The target was the ATP-dependent Clp protease proteolytic subunit from unclassified Oceanicaulis.

Target sequence: MKHPVYASQLIFEAPRVWCFALGAGGTLEQSAALIRDLARRLARPVLSGLIIDYRAAVLRRLINEYSELALSMSIHVPPGLRVSYLSSGRNSRPAALMVDLLRERAVDARSFTDWSDVLGWLGCDGSISDPLPNHDEDSVVLI

Starting minibinder: MRYESPFERLLRRYPEARRAFRARDPEALAEFVARSDDPELREALRSGSPLSLAPFGDRARELLRERQ

Modelled complex:
């Protein structure tokens, strides 16, 4: 039985917002695939917001891996893009760590526990339903 | 900066490498690393974390190999 490492999806067109929902713990190669996909989405068309959904994530990262991810995101996230981490209680510490690391690197990042609060901060219509599991097929990474 | 990675430290030491990385310019990064006297910098590009280099790292590593 296969479980996704991550999946991604366009959530809203204007403002343009993408969501990356993490699932099963990935290898470094699978995490690199996520970063390549993220970089592609950041390049074109221009995003206004990004959601990193940790609610179902299985995270087995070392501290240096979080800092490497924060570096990569900080270089590629353009000024003004709002980065939202969405977490459960169990994943709130990793989400808070990423927000801290990104903010130290001048990224406008926040963490939330409610989908509606994320939409509010990103300026999206509050009627958009939580998208899991309706991700773009070519953006899904399976184990 | 909290939890500065080894790669971030090298980019801080080498402003030209940092500029190439921020510009997402794999040719400039590979060229600078190839002419550098610092084996730590060369090793960081060759075997650096996929997380740090993923958006352009594969191309920069390929170009470095072609110059070596």
């Amino acid at each position: 039985m296969k479980h996704p490492v991550y999946a991604s999806q366009l959530i809203f067109e204007a403002p343009r917002v993408w969501c990356f929902a993490l699932g099963a713990g990935g290898t470094l190669e699978q995490s690199a695939a996520l970063i390549r996909d993220l970089a592609r989405r950041l390049a074109r068309p221009v995003l206004s917001g990004l959601i990193i959904d940790y609610r179902a994530a299985v995270l087995r990262r070392l501290i240096n891996e979080y800092s490497e991810l924060a570096l990569s995101m900080s270089i590629h996230v353009p000024p003004g893009l709002r980065v939202s981490y969405l977490s459960s209680g169990r994943n709130s510490r990793p989400a808070a760590l990423m927000v801290d690391l990104l903010r130290e690197r001048a990224v406008d990042a926040r963490s939330f526990t409610d989908w509606s609060d994320v939409l509010g901060w990103l300026g999206c219509d509050g009627s958009i339903s939580d998208p899991l599991p309706n991700h773009d097929e070519d953006s899904v990474v399976l184990i | 900066m909290r939890y500065e990675s080894p790669f971030e430290r090298l980019l801080r030491r080498y402003p030209e490498a940092r500029r190439a990385f921020r510009a997402r310019d794999p040719e400039a990064l590979a060229e600078f690393v190839a002419r550098s006297d610092d084996p730590e910098l060369r090793e960081a590009l060759r075997s650096g974390s996929p997380l740090s280099l993923a958006p352009f790292g594969d191309r920069a590593r390929e170009l470095l190999r072609e110059r070596q």

All structures here were computed, and the effects on binding are predictions that no experiment has tested.

We begin with the binder mutations F21Y/R22L. Modeled with the target, this variant was seemingly a stronger binder, and it became the baseline. In helix 2, Y21 lay against target L71 and I75, as the phenylalanine had. L22 only grazed target I75, where the arginine had packed, while binder P6 picked up target N64. Keeping a ring and removing a charge may have suited this hydrophobic patch, but neither mutation can take the credit alone.

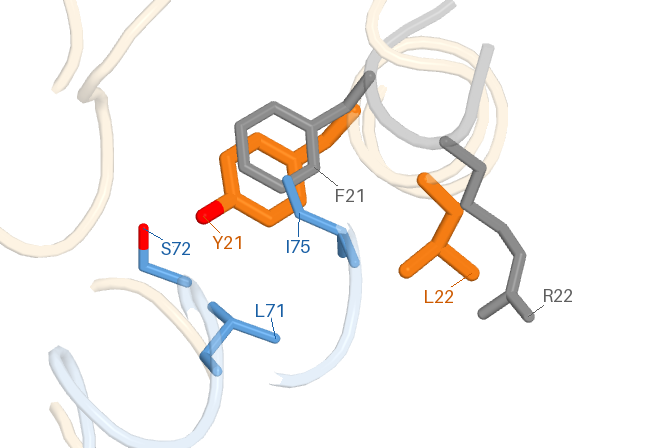
F21Y/R22L beside target L71, S72 and I75, with old side chains gray, new ones orange and target residues blue. The close-ups each come from a single predicted structure, whose polar contacts are dashed; the description keeps to bonds found in a majority of the models.

Round two brought S52A, which appeared highly beneficial to predicted binding and was carried into the baseline. The serine, in helix 5, had only brushed target E68 and S72. Alanine packed against E68 and made a backbone hydrogen bond to it, and binder P55 settled against target I35. Alanine favors helices and has no hydroxyl to satisfy, so it plausibly let this helix sit more snugly.

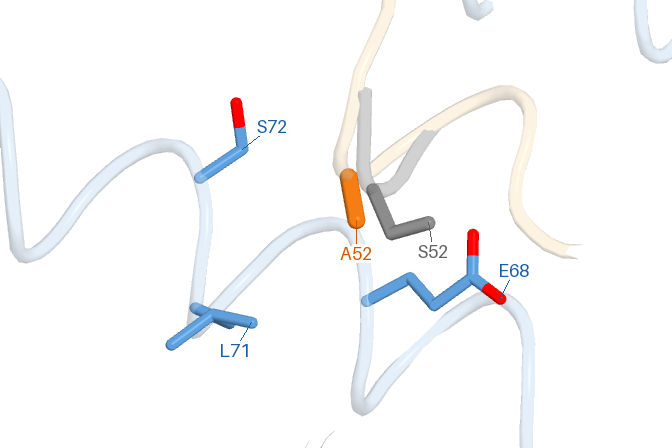
S52A with target E68, L71 and S72.

When M1N/Y21T was modeled, the complex was greatly destabilized. Binder M1 had rested on target E104 and R105, and Y21 on target L71 and I75. The variant could not be placed reliably, so its contacts are unknown. Both replacements were smaller and polar and probably sacrificed packing, though we cannot divide the blame.

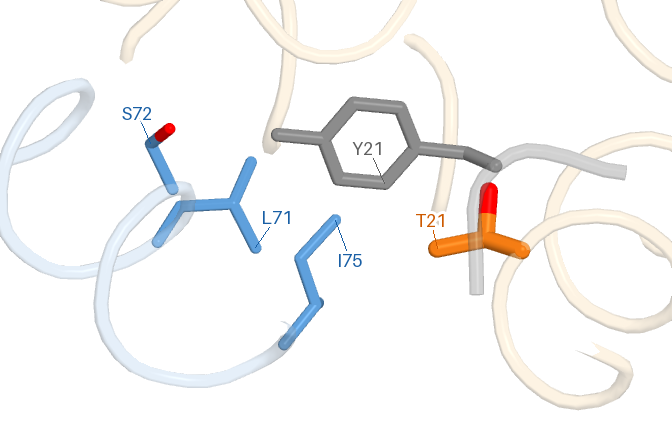
Y21T overlaid on the earlier pose, with target L71, S72 and I75.

The S47E variant, in round four, was seemingly no different as a modeled binder, and the baseline stood. Neither serine nor glutamate at this loop position held a contact with the target, so the added charge apparently had little to act on.

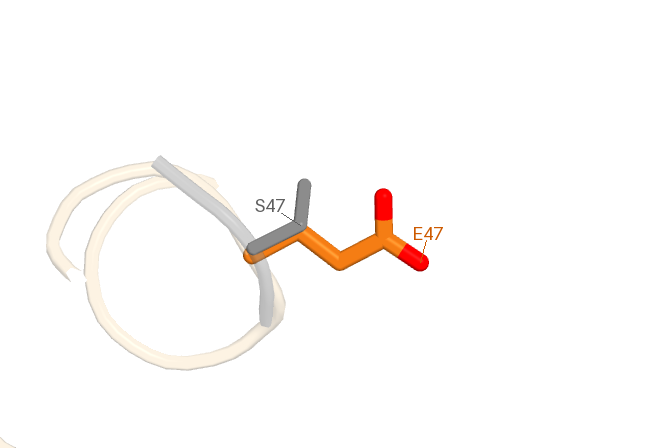
S47E, with no target residue near enough to show.

Next, L10M/S47E appeared highly detrimental to predicted binding. Neither position touched the target steadily, before or after. Elsewhere, binder S5 gained a hydrogen bond to target E68 and binder A54 met target I35, but binder P6 and P55 left target N64 and A39, respectively. Since S47E alone had been neutral, suspicion falls on L10M, which may have disturbed how helix 1 packed within the binder.

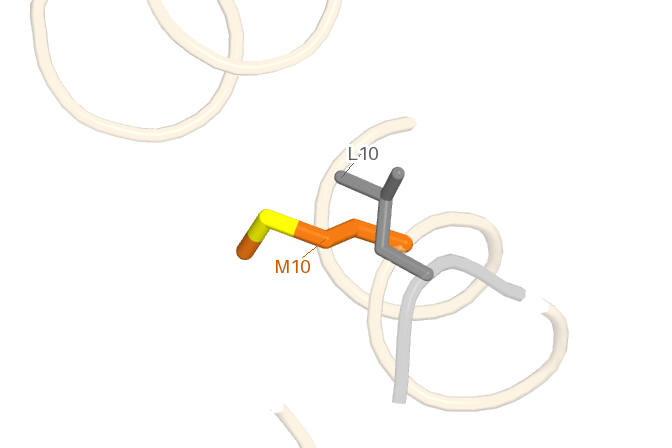
L10M, with no target residue in range.

When S47E/G48A was modeled in round six, the complex was strongly destabilized. Binder residue 47 stayed clear of the target, and A48 lost the glycine's faint touch on target E68. New contacts formed, including a hydrogen bond from binder E8 to target S67, but binder Y3 lost its backbone bond to S67 and binder L51 left target A32. Glycine can adopt backbone angles that alanine resists, and the loop before helix 5 may have needed them.

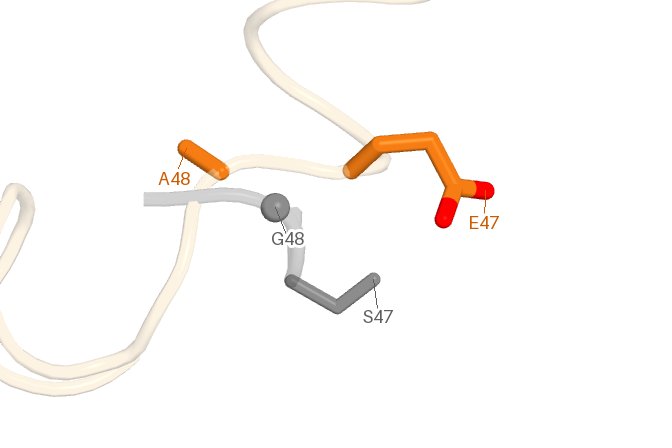
S47E/G48A, with no target residue close enough to draw.

The A34E/G48A variant was seemingly a far weaker binder in the model. Position 34, in helix 3, made no lasting target contact either way, and A48 again lost touch with target E68. Binder E8 once more bonded to target S67 as binder Y3 let go, while binder P6 and P55 came off target N64 and I35. The recurring changes pointed toward G48A.

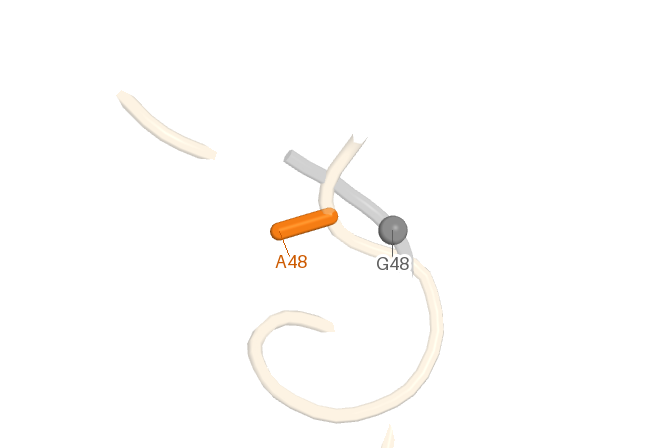
G48A in the A34E/G48A variant, with no target residue in range.

In round eight, G57S appeared very damaging to predicted binding. The glycine, in the loop after helix 5, had just reached target R36, and with serine there was no dependable model of the complex. So light a contact hardly explains the loss. More likely, this turn also relied on glycine's backbone freedom.

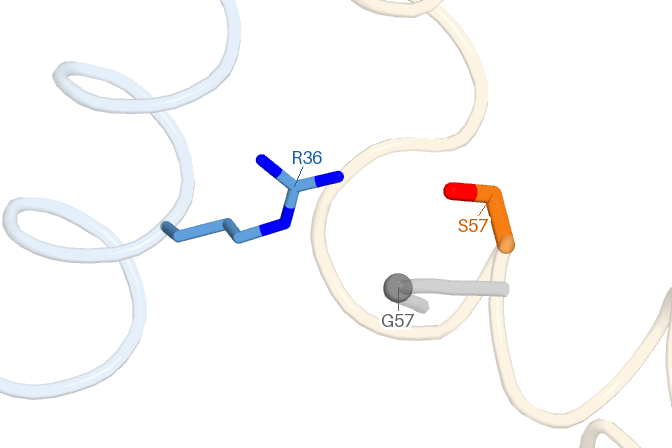
G57S with target R36.

When Y14H/G57S was modeled, the complex was sharply destabilized. Loop residue 14 had no steady target contact in either form, and S57 lacked the glycine's light contact with target R36. Binder R61 now lay near R36, putting positive charges together, and binder A52 no longer packed on target E68. G57S had been costly alone, so this told us little about Y14H.

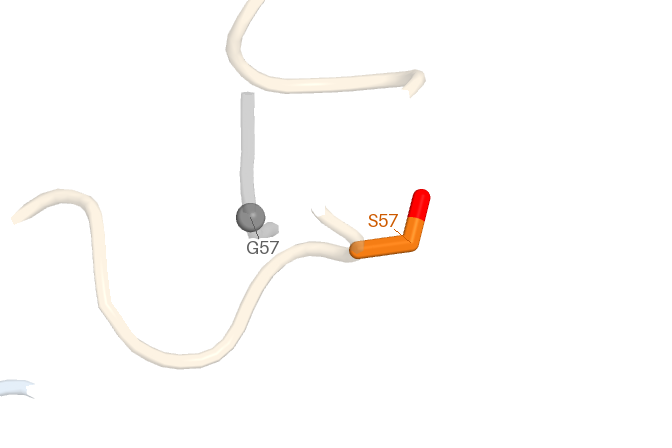
G57S with the old binder overlaid on the new pose, and no target residue in range.

The L22M/R24N variant, in round ten, was seemingly a much weaker binder by prediction. M22 packed against target I75 more than the leucine had. But loop residue R24 had lain across target I75 and H76 and hydrogen-bonded to the I75 backbone, and N24 only skimmed them. Binder P55 also left target I35. Asparagine was probably too short to stand in for arginine, although the mutations were not separated.

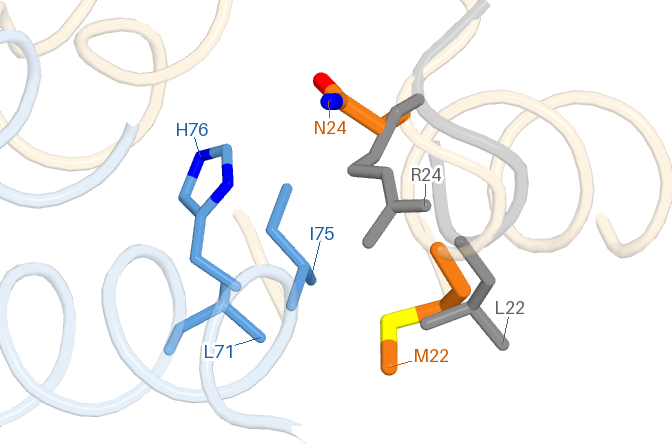
L22M/R24N with target L71, I75 and H76.

E66R appeared inconsequential for predicted binding and was not kept. This helix 6 position had no persistent contact with the target as glutamate or arginine, which may be why even a charge reversal was tolerated.

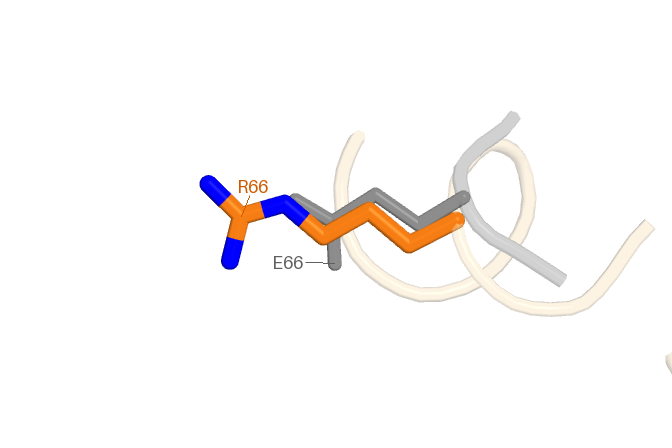
E66R, with no target residue near enough to show.

When G48A/E66R was modeled, the complex was greatly destabilized. Binder residue 66 remained off the interface, and A48 lost the slight contact with target E68. Binder L51 stopped packing on E68 and binder P6 left target N64, while binder S5 and A54 gained contacts with target E68 and I35. With E66R neutral alone, the glycine substitution was the likely cause.

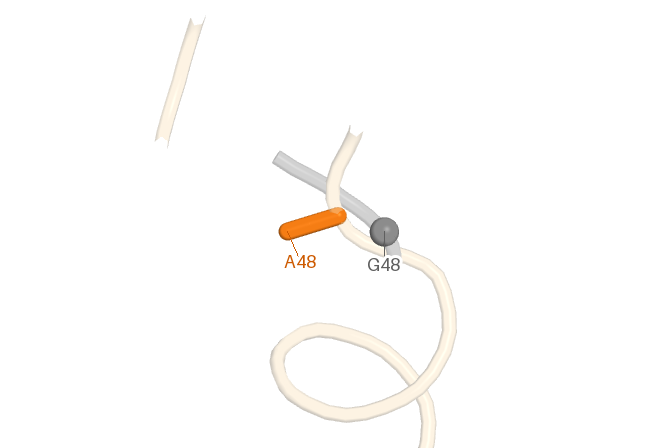
G48A in the G48A/E66R variant, with no target residue in range.

Round thirteen took A34E alone, and the modeled variant seemingly bound no differently, leaving the baseline in place. Neither side chain engaged the target. That sharpens our reading of G48A: it was never tried alone, but it had now accompanied heavy predicted losses with three individually neutral partners.

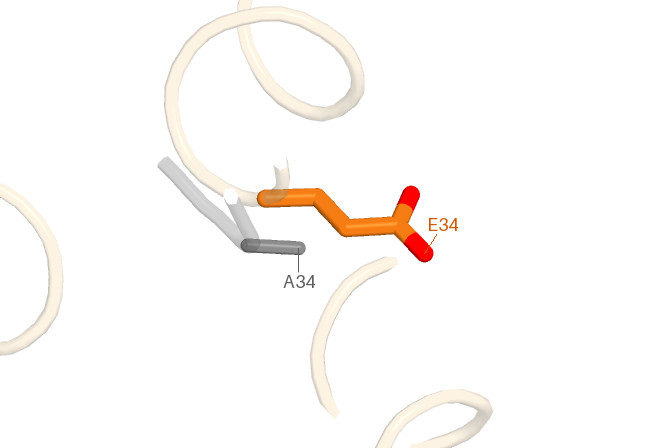
A34E, with no target residue close enough to draw.

G48A/G57S appeared strongly detrimental to predicted binding. The glycines' light touches on target E68 and R36 both vanished. Binder S5 and E8 found new contacts, but binder P6, L51 and P55 withdrew from target N64, A32 and I35, respectively. Altering the loops at both ends of helix 5 may have changed how it was seated.

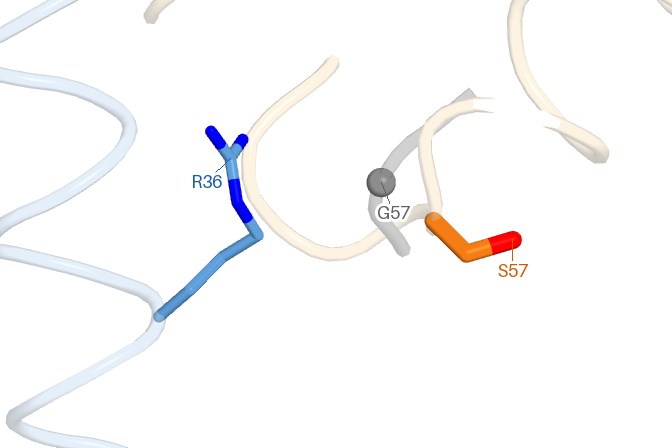
G57S in the G48A/G57S variant, with target R36.

When L11Q was modeled, the complex was severely destabilized, and no trustworthy pose emerged. The leucine, in helix 1, had only grazed target L71. A polar amide may have been ill suited to that hydrophobic spot, or may have loosened the binder's own core.

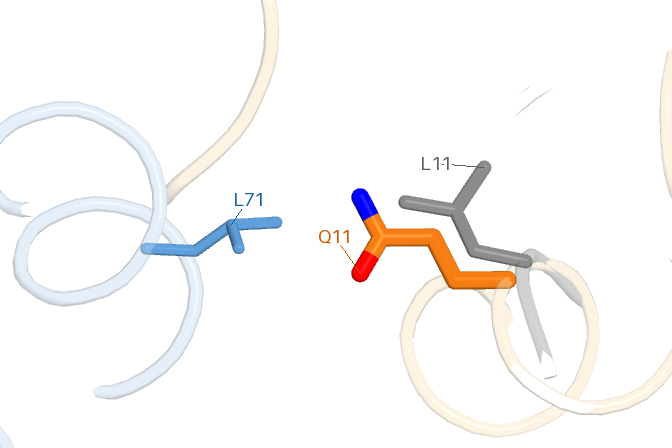
L11Q overlaid on the earlier pose, with target L71.

The S5H variant was seemingly a far weaker binder in the model, with its position on the target left uncertain. The small loop serine had sat lightly against target N64, S67 and E68. A histidine ring may simply have been too bulky for that space.

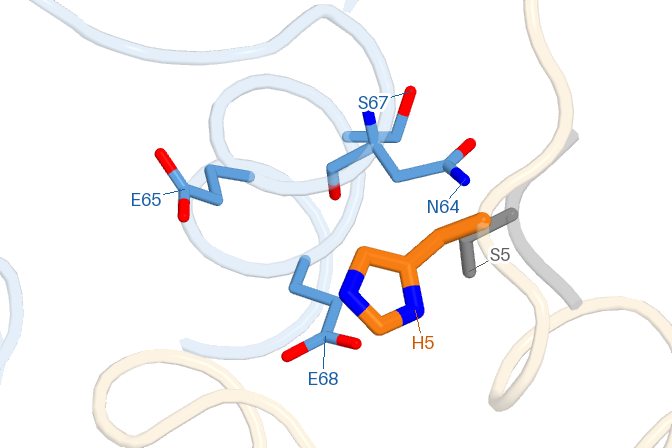
S5H overlaid on the earlier pose, with target N64, E65, S67 and E68.

The best design overall was therefore the baseline from round two, carrying F21Y/R22L/S52A. Its interface was modeled with confidence, and it was predicted to bind far better than the start.

Final minibinder: MRYESPFERLLRRYPEARRAYLARDPEALAEFVARSDDPELREALRSGSPLALAPFGDRARELLRERQ

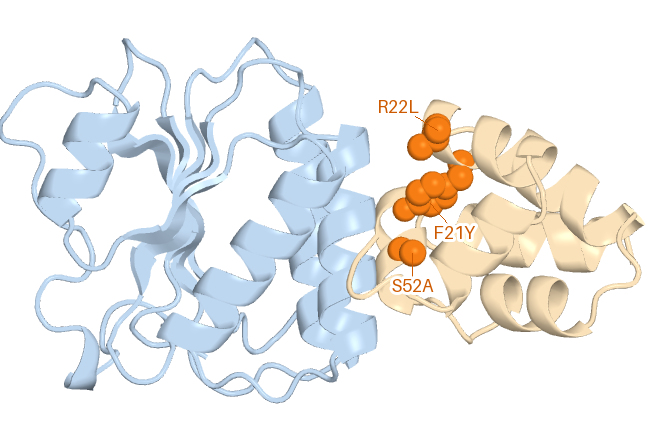
The final complex, with the target pale blue, the binder pale orange and the changed side chains as orange spheres.

So what does this target want? The predictions favored hydrophobic packing across its helices, supported by backbone hydrogen bonds. In binder helix 5, L51 nestled among target L28, S31, A32, E65, E68 and L69 and bonded through its backbone to E68 and S72. Small alanine was preferred to serine at 52, against target E68, and binder P55 covered target I35, A39 and H76. Binder F7 and the ring of Y21 met target L71, while the long side chain of binder R24 reached target I75 and H76.

At the binder's N-terminus, M1 lay on target E104 and R105, Y3 packed against target I63, L97 and L101, and E8 formed a salt bridge with target R105. Several of these residues, including Y3, E8, L51 and P55, were never varied, so their roles rest on the structures alone.

The predictions also favored keeping glycine at binder positions 48 and 57, leucine at 11 and probably 10, and a small side chain at 5. They argued against short polar replacements at 1, 21 and 24, though those were seen only in paired mutations. Charge changes away from the interface, at 34, 47 and 66, offered no predicted gain.